Substitutions in a nanobody against a glycerophosphodiester phosphodiesterase family protein

The surface this nanobody covers is a short strand with an exposed backbone edge, flanked by helix and loop residues, many hydrophobic and a few charged. It belongs to a glycerophosphodiester phosphodiesterase family protein from Actinomycetes, and the sequence used may be just one domain. All structures and binding effects here are computed rather than measured, and may be mistaken.

Target: NAAAINDPMIGALMVGATIVSPRYQLVTGKPYADHAHSLGLRVIPWTVDDAAAMREQIADGVDGIITDYPTLLRGVLAELGMPLPFAYHRN

Starting nanobody: QVQLVESGGGLVQPGGSLRLSCAASGSYFSINSHGWYRQAPGKQRELVAHISFDGTTKYADSVKGRFTISRDNAKNTVYLQMNSLKPEDTAVYYCNEDSRGVVPLVPDLPLEYNSWGQGTQVTVSS

Folding the sequences together gives this model.
Amino acid sequence: NAAAINDPMIGALMVGATIVSPRYQLVTGKPYADHAHSLGLRVIPWTVDDAAAMREQIADGVDGIITDYPTLLRGVLAELGMPLPFAYHRN
Amino acid sequence: QVQLVESGGGLVQPGGSLRLSCAASGSYFSINSHGWYRQAPGKQRELVAHISFDGTTKYADSVKGRFTISRDNAKNTVYLQMNSLKPEDTAVYYCNEDSRGVVPLVPDLPLEYNSWGQGTQVTVSS
């Protein structure tokens, strides 16, 4: 339906997903993630490639970030005093 | 644990068509990128087609215009439509799922870097 086409959360719920992956611009404040969490959804926006946007998304309570620059994000997490997640290291 | 199961391979005459399917389980399919790779006997595994989480596609020069990668997030399945098949396309075709672009911010988001299926044989011969 039209609501599912325009709302990634409704779309995720309709297919039984446990993650919503919106364009990061749709995550405009903490209420977005709070609402997703109340529905049992994790929020992982894309594609967040600059540090200012990363800080905003983190402050808004997202559960992960899709980025072309994971090293930049790890630097942002370190500056914020946040735990650094497990690094990818496959040789 | 991520599992990728390929199907749709077989024996086909030159000029024929096949559609490969790769069903994924145990992963967060829609946030990952997917690829089809192939390996002929005595050769290294090579990329055939790739589709990013956002739908952007990329193809090896040798298959452009003949092969199409697609996926269905509702079915957790990635496809490879192979048209105008040539004997050179004979290989075992492998499905790949990659979480490399995803950085978790919570500890209970399991990620598996670079998962592979068992492969499906495609043979193009008259």
């Amino acid at each position: 339906n039209a609501a599912a086409i325009n709302d990634p959360m409704i779309g995720a719920l309709m297919v039984g997903a446990t993650i919503v992956s919106p364009r990061y611009q749709l995550v405009t404040g903490k209420p977005y993630a709070d609402h997703a969490h109340s529905l049992g959804l994790r929020v992982i926006p894309w594609t967040v490639d600059d540090a200012a946007a990363m800080r905003e998304q983190i402050a808004d309570g997202v559960d992960g970030i899709i980025t072309d620059y994971p090293t930049l994000l790890r630097g942002v997490l370190a500056e914020l005093g946040m735990p650094l997640p497990f690094a990818y290291h496959r040789n | 644990q991520v599992q990728l199961v390929e199907s749709g391979g077989g024996l086909v005459q030159p000029g024929g068509s096949l559609r490969l399917s790769c069903a994924a389980s145990g992963s967060y399919f829609s946030i990952n990128s997917h690829g089809w790779y192939r390996q002929a006997p005595g050769k290294q595994r090579e990329l055939v087609a790739h589709i990013s989480f956002d739908g952007t596609t990329k193809y090896a020069d040798s298959v452009k215009g003949r092969f199409t990668i697609s996926r269905d997030n509702a079915k957790n399945t990635v496809y490879l439509q192979m048209n105008s098949l040539k004997p050179e396309d004979t290989a075992v075709y492998y499905c790949n799922e990659d979480s490399r672009g995803v950085v978790p911010l919570v500890p209970d988001l399991p990620l598996e870097y670079n998962s592979w299926g068992q492969g499906t044989q495609v043979t193009v011969s008259s």

Numbering is sequential along each chain and follows no antibody scheme. At the start, the binder's CDR3 runs along target residues D63 to T67, CDR1 rests on target I19 and I66, and CDR2 meets target W46 and I66. Each trial makes substitutions in the incumbent, the best binder so far.

Q: In trial 1, do F53N and S99I together reduce the binder's predicted affinity?

A: Yes, they reduce it. Binder F53 in CDR2 lies against target W46 and I66, while binder S99 has no regular partner. The variant cannot be placed reliably. Losing the ring may matter, but the two effects cannot be separated. The starting design stays.

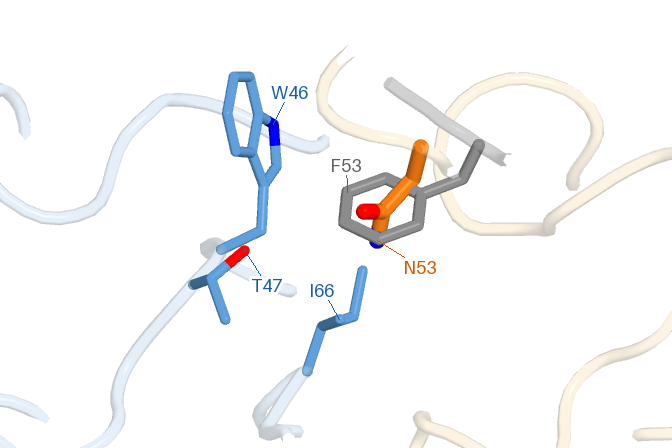
F53N beside target W46, T47 and I66, with the old side chain gray, the new one orange and target residues blue. Throughout, dashed lines are the polar contacts of just the one model drawn; only those that persist from model to model count as bonds in the text.

Q: Could you tell me whether F53M, in trial 2, makes a weaker predicted binder?

A: Not weaker, just about equivalent. Methionine covers target W46 and I66 as phenylalanine does, suggesting that the patch does not require an aromatic partner. The incumbent is kept.

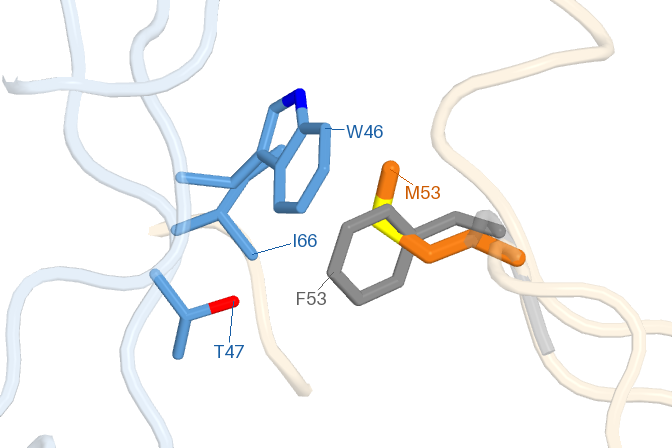
F53M with target W46, T47 and I66.

Q: Is trial 3's E112G variant predicted to bind more strongly or more weakly than the incumbent?

A: More strongly, and it becomes the incumbent. Neither residue at this CDR3 position touches the target consistently, so contacts do not explain the gain. Removing a charge or freeing the loop might help.

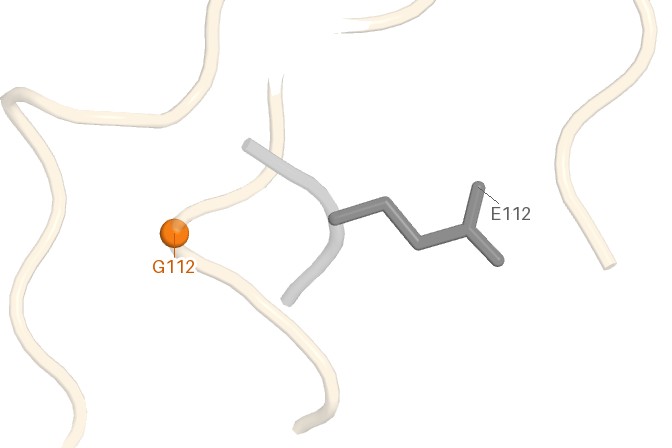
E112G, with the old binder laid onto the new pose and no target residue near enough to draw.

Q: Please help me check trial 4: is the version with L105K and V106K a better predicted binder than the incumbent?

A: No, it is far poorer, and is dropped. Binder L105 nestles among target V62, D63, G64, I65 and L77, hydrogen bonding backbone to backbone with D63, which binder V106 also touches. With the lysines, no dependable pose emerges. Burying a charge at 105 is a plausible cost, though neither substitution is isolated.

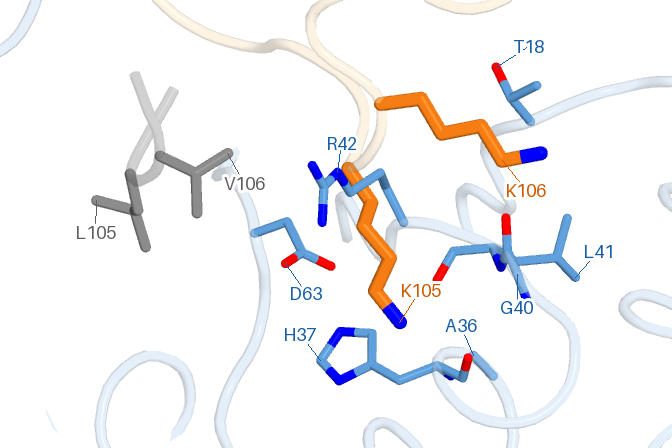
L105K and V106K laid onto the earlier pose, with target residues including H37, R42 and D63.

Q: In trial 5, do L105H and D108I reduce the computed affinity?

A: Yes, greatly, so the incumbent stands. The pair replaces the nestled leucine with a polar ring and removes the charge behind binder D108's salt bridge to target R42. Either could explain why the variant has no convincing placement.

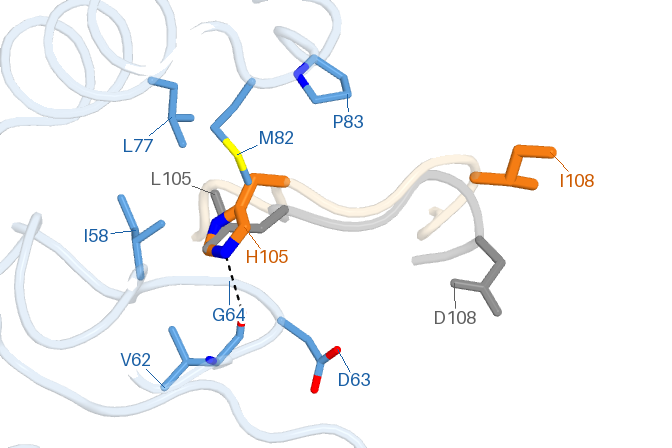
L105H and D108I, with target residues including V62, D63 and L77.

Q: Might you tell me whether L105E alone, in trial 6, weakens predicted binding?

A: Yes, it makes a far weaker predicted binder, with no trustworthy pose, and is discarded. Here position 105 alone is responsible. A carboxylate probably suits neither the hydrophobic target residues V62, I65 and L77 nor the acidic target D63.

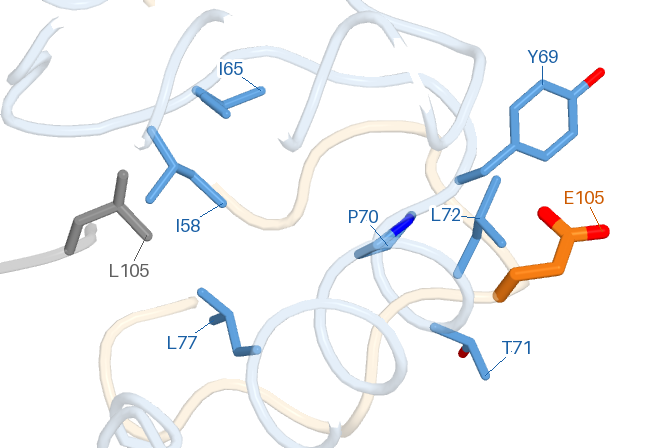
L105E laid onto the earlier pose, with target residues including I58, I65 and L77.

Q: Is trial 7's V103W variant a stronger or weaker modelled binder than the incumbent?

A: Weaker, and it is not kept. Tryptophan retains valine's backbone hydrogen bond to target I65 and its packing against target P70 and L73, and also reaches target R90. However, binder V106 and L109 lose touch with target D63, so the bulk may displace the rest of the loop.

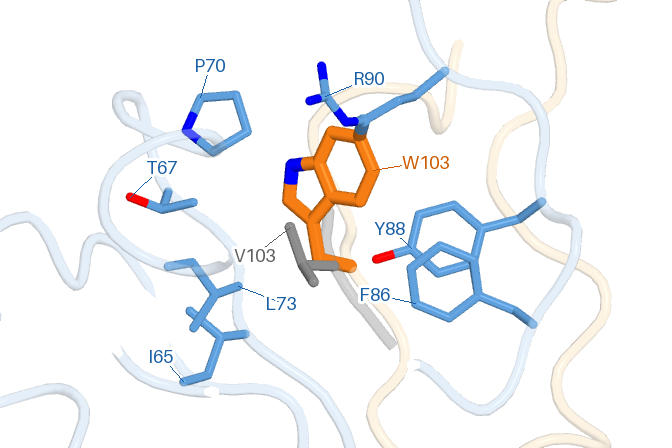
V103W with target residues including I65, P70, L73 and R90.

Q: Can you check whether V102L, in trial 8, gives a better predicted binder than the incumbent?

A: No, a poorer one, so valine stays. Both side chains lie on target I44 and I66, and the variant even adds a backbone hydrogen bond between binder V106 and target D63. The contacts leave the loss unexplained, though beta-branched valine may better support an extended backbone.

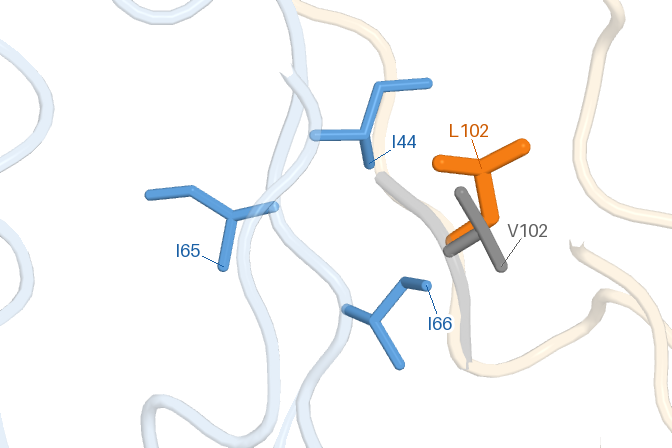
V102L with target I44, I65 and I66.

Q: In trial 9, do F53R and G101N reduce the predicted affinity?

A: No, they raise it, and both join E112G in the incumbent. Arginine still rests on target W46 and I66, asparagine preserves the backbone hydrogen bond with target T67, and binder I31 and L109 gain contact with target I44. Arginine can pair favorably with a tryptophan ring, but neither substitution can be credited alone.

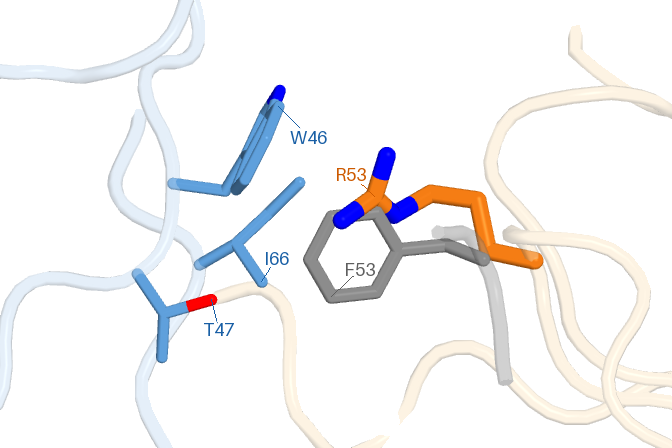
F53R with target W46, T47 and I66.

Q: Could you say whether T56R, in trial 10, makes a weaker computed binder?

A: Not weaker, just comparable, and the incumbent is unchanged. Neither threonine nor arginine at this CDR2 position keeps hold of the target, which fits the neutral result.

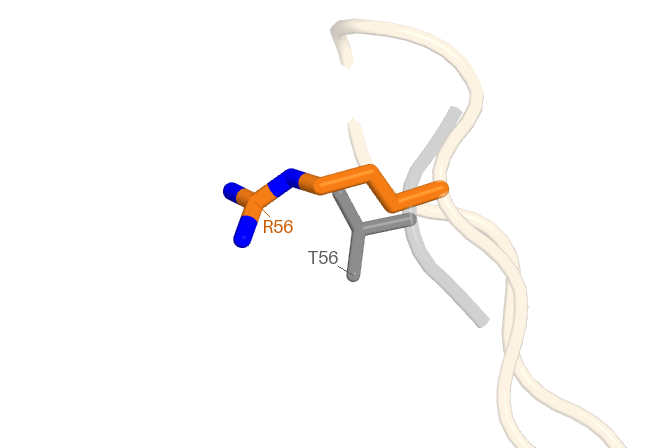
T56R, with no target residue close enough to draw.

Q: Is trial 11's variant, L105G with L109A, a stronger or weaker predicted binder than the incumbent?

A: Far weaker, and it is set aside. Glycine leaves nothing to fill the pocket by target V62, I65 and L77, while alanine shortens the side chain that leans on target I44. The pose becomes uncertain, probably through lost hydrophobic packing, though each substitution's share is unknown.

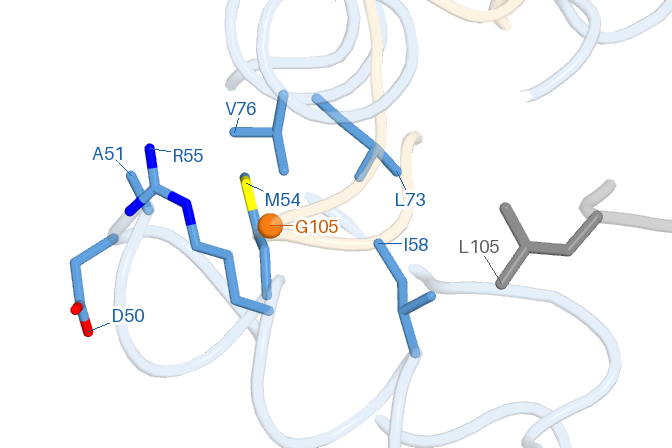
L105G laid onto the earlier pose, with target residues including M54, I58 and L73.

Q: Would you check trial 12: is the L105W version expected to bind better than the incumbent?

A: No, it is expected to bind more poorly, so leucine remains. Tryptophan keeps leucine's contacts, reaches target I58, L73 and M82, and hydrogen bonds to the backbone of target V62. Meanwhile binder I31 leaves target I44 and I66. Fitting the large ring may cost packing elsewhere.

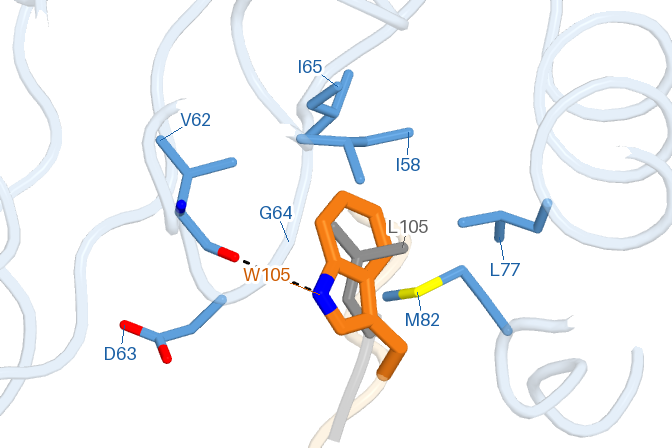
L105W with target residues including I58, V62, L77 and M82.

Q: In trial 13, does R100E reduce the modelled affinity?

A: No, it leaves it about as it is, and is not adopted. Binder R100 only grazes target P70, and glutamate finds no lasting partner. The pose shifts, with binder N101 gaining a hydrogen bond to target D68, but no net benefit appears.

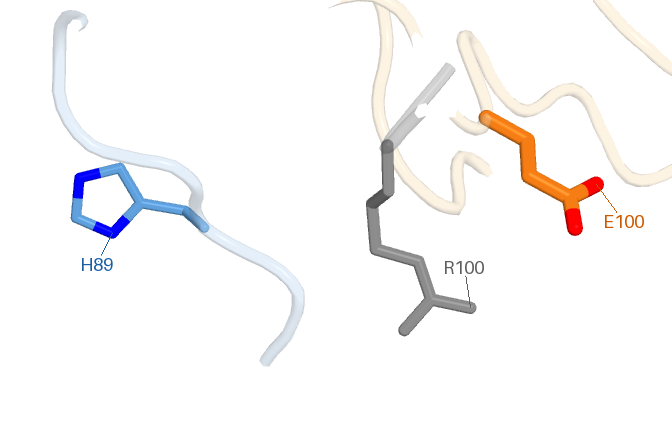
R100E with target H89.

Q: Is L111V, in trial 14, predicted to make this a weaker binder?

A: Not weaker; stronger, in fact, and it enters the incumbent. Leucine brushes target I19 and I44, whereas valine brushes target Y88. Elsewhere, binder V2, P104 and L109 gain contact with target Y88, P85 and R42, respectively. The smaller side chain may let other residues settle closer.

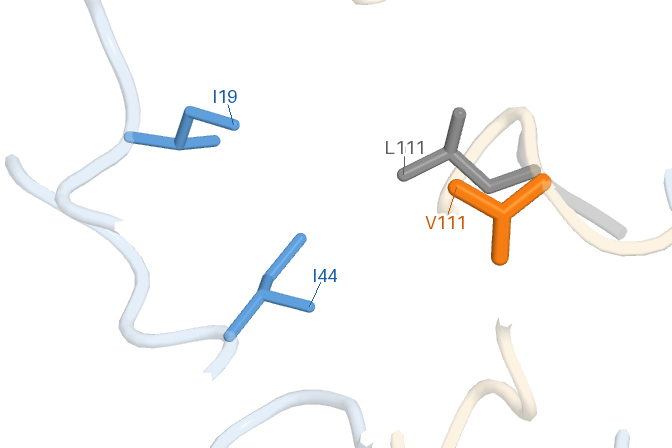
L111V with target I19 and I44.

Q: Is trial 15's N101D variant a stronger or weaker computed binder than the incumbent?

A: Weaker, so asparagine is retained. The backbone hydrogen bond to target T67 survives, but binder R53 parts from target W46 and binder Q1 from target N91. Since the side chain's shape hardly changes, the negative charge is the likely cause.

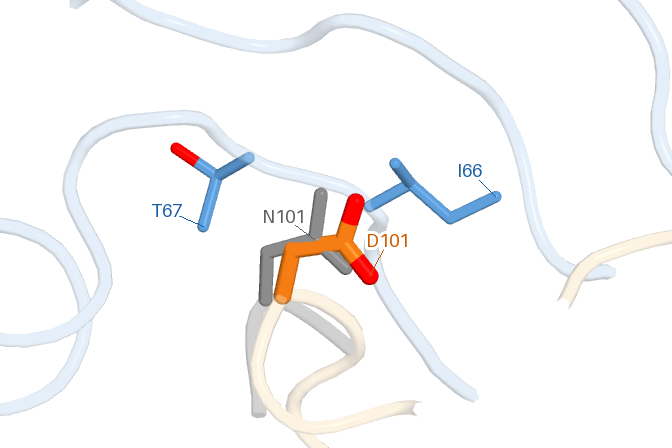
N101D with target I66 and T67.

Q: Please check trial 16 for me: is the Y28W version a better predicted binder than the incumbent?

A: No, it is poorer, and tyrosine stays. Both rings at this CDR1 position sit on target I19. Tryptophan adds a hydrogen bond to target T18 and reaches target I44, while binder I31 loses that same isoleucine. The larger ring may be crowding a neighbor.

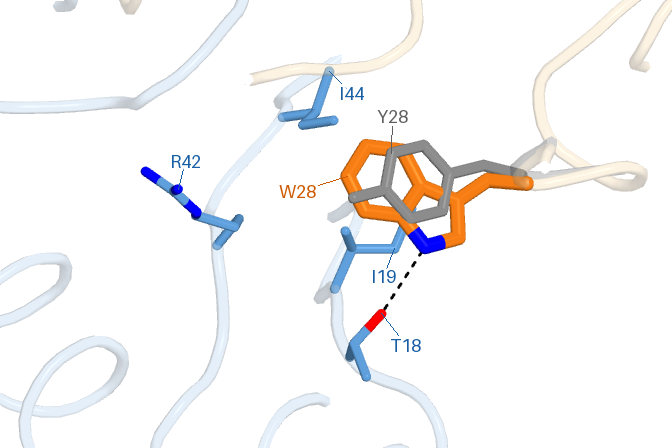
Y28W with target T18, I19, R42 and I44.

Q: In trial 17, does P104H reduce the expected affinity?

A: Yes, sharply, and the incumbent holds. Histidine touches target P85 as proline does, and binder V2's lost contact with target Y88 seems too little to explain the drop. Proline's rigidity may shape the loop between the backbone hydrogen bonds of binder V103 and L105.

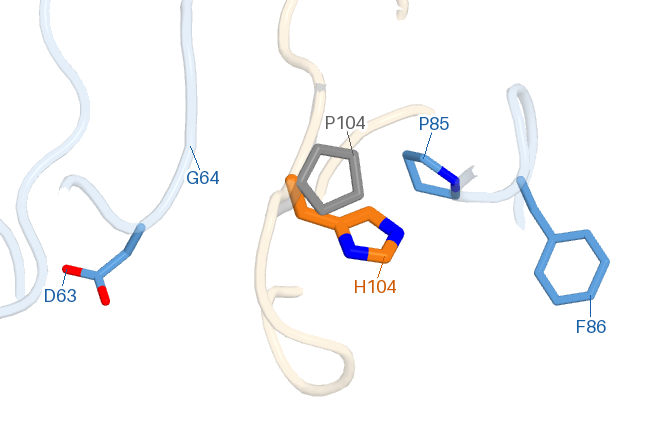
P104H with target D63, G64, P85 and F86.

Q: Could you tell me whether L105F, in trial 18, makes a weaker predicted binder?

A: Yes, a far weaker one, and it is rejected. Phenylalanine keeps leucine's contacts and adds target I58 and L73, but binder Q1, V2 and I31 lose target N91, Y88 and I44, respectively. Hydrophobicity alone appears insufficient here, although the contacts do not show why phenylalanine costs more than tryptophan.

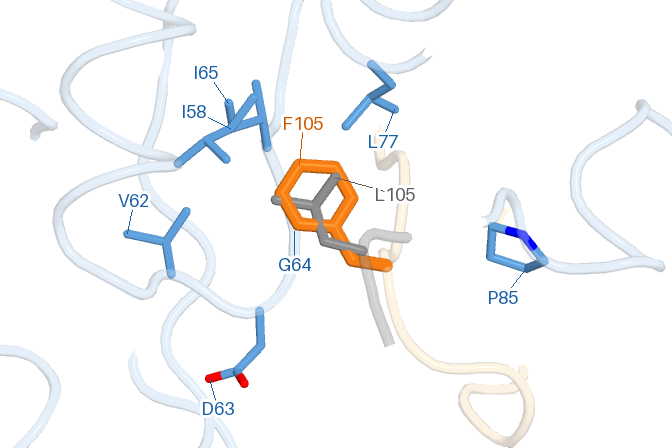
L105F with target residues including I58, V62, I65 and L77.

The best design overall comes from trial 14. It carries F53R, G101N, L111V and E112G, has a confidently modelled interface, and is predicted to bind far better than the starting nanobody.

Final nanobody: QVQLVESGGGLVQPGGSLRLSCAASGSYFSINSHGWYRQAPGKQRELVAHISRDGTTKYADSVKGRFTISRDNAKNTVYLQMNSLKPEDTAVYYCNEDSRNVVPLVPDLPVGYNSWGQGTQVTVSS

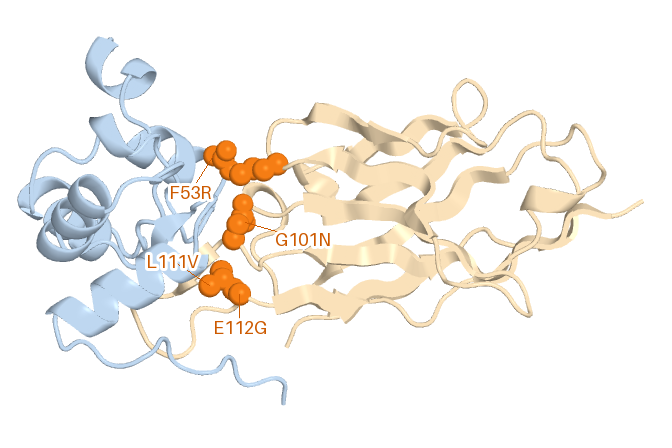
The whole final complex, with the target pale blue, the binder pale orange and the side chains that differ from the start as orange spheres.

The predictions favor a binder whose CDR3 pairs with the target's backbone, through hydrogen bonds from binder positions 101, 103 and 105 to target T67, I65 and D63. Along this stretch they favor compact valines at 102 and 103, proline at 104 and, above all, leucine at 105, where every variant tried fares worse. At binder position 101, neutral asparagine is preferred to aspartate.

Around that core, they favor tyrosine at binder position 28 against target I19, and a side chain at 53 long enough to cover target W46. Phenylalanine and methionine both serve, and arginine does best in combination with binder N101. Smaller residues help at binder positions 111 and 112, which make little direct contact, while 56 and 100 tolerate the charge changes tried.

The predictions argue against charging or emptying position 105, replacing the proline at 104, or enlarging the side chains at 28, 102, 103 and 105. On this surface, a bigger residue often touches more of the target and still lowers the predicted affinity.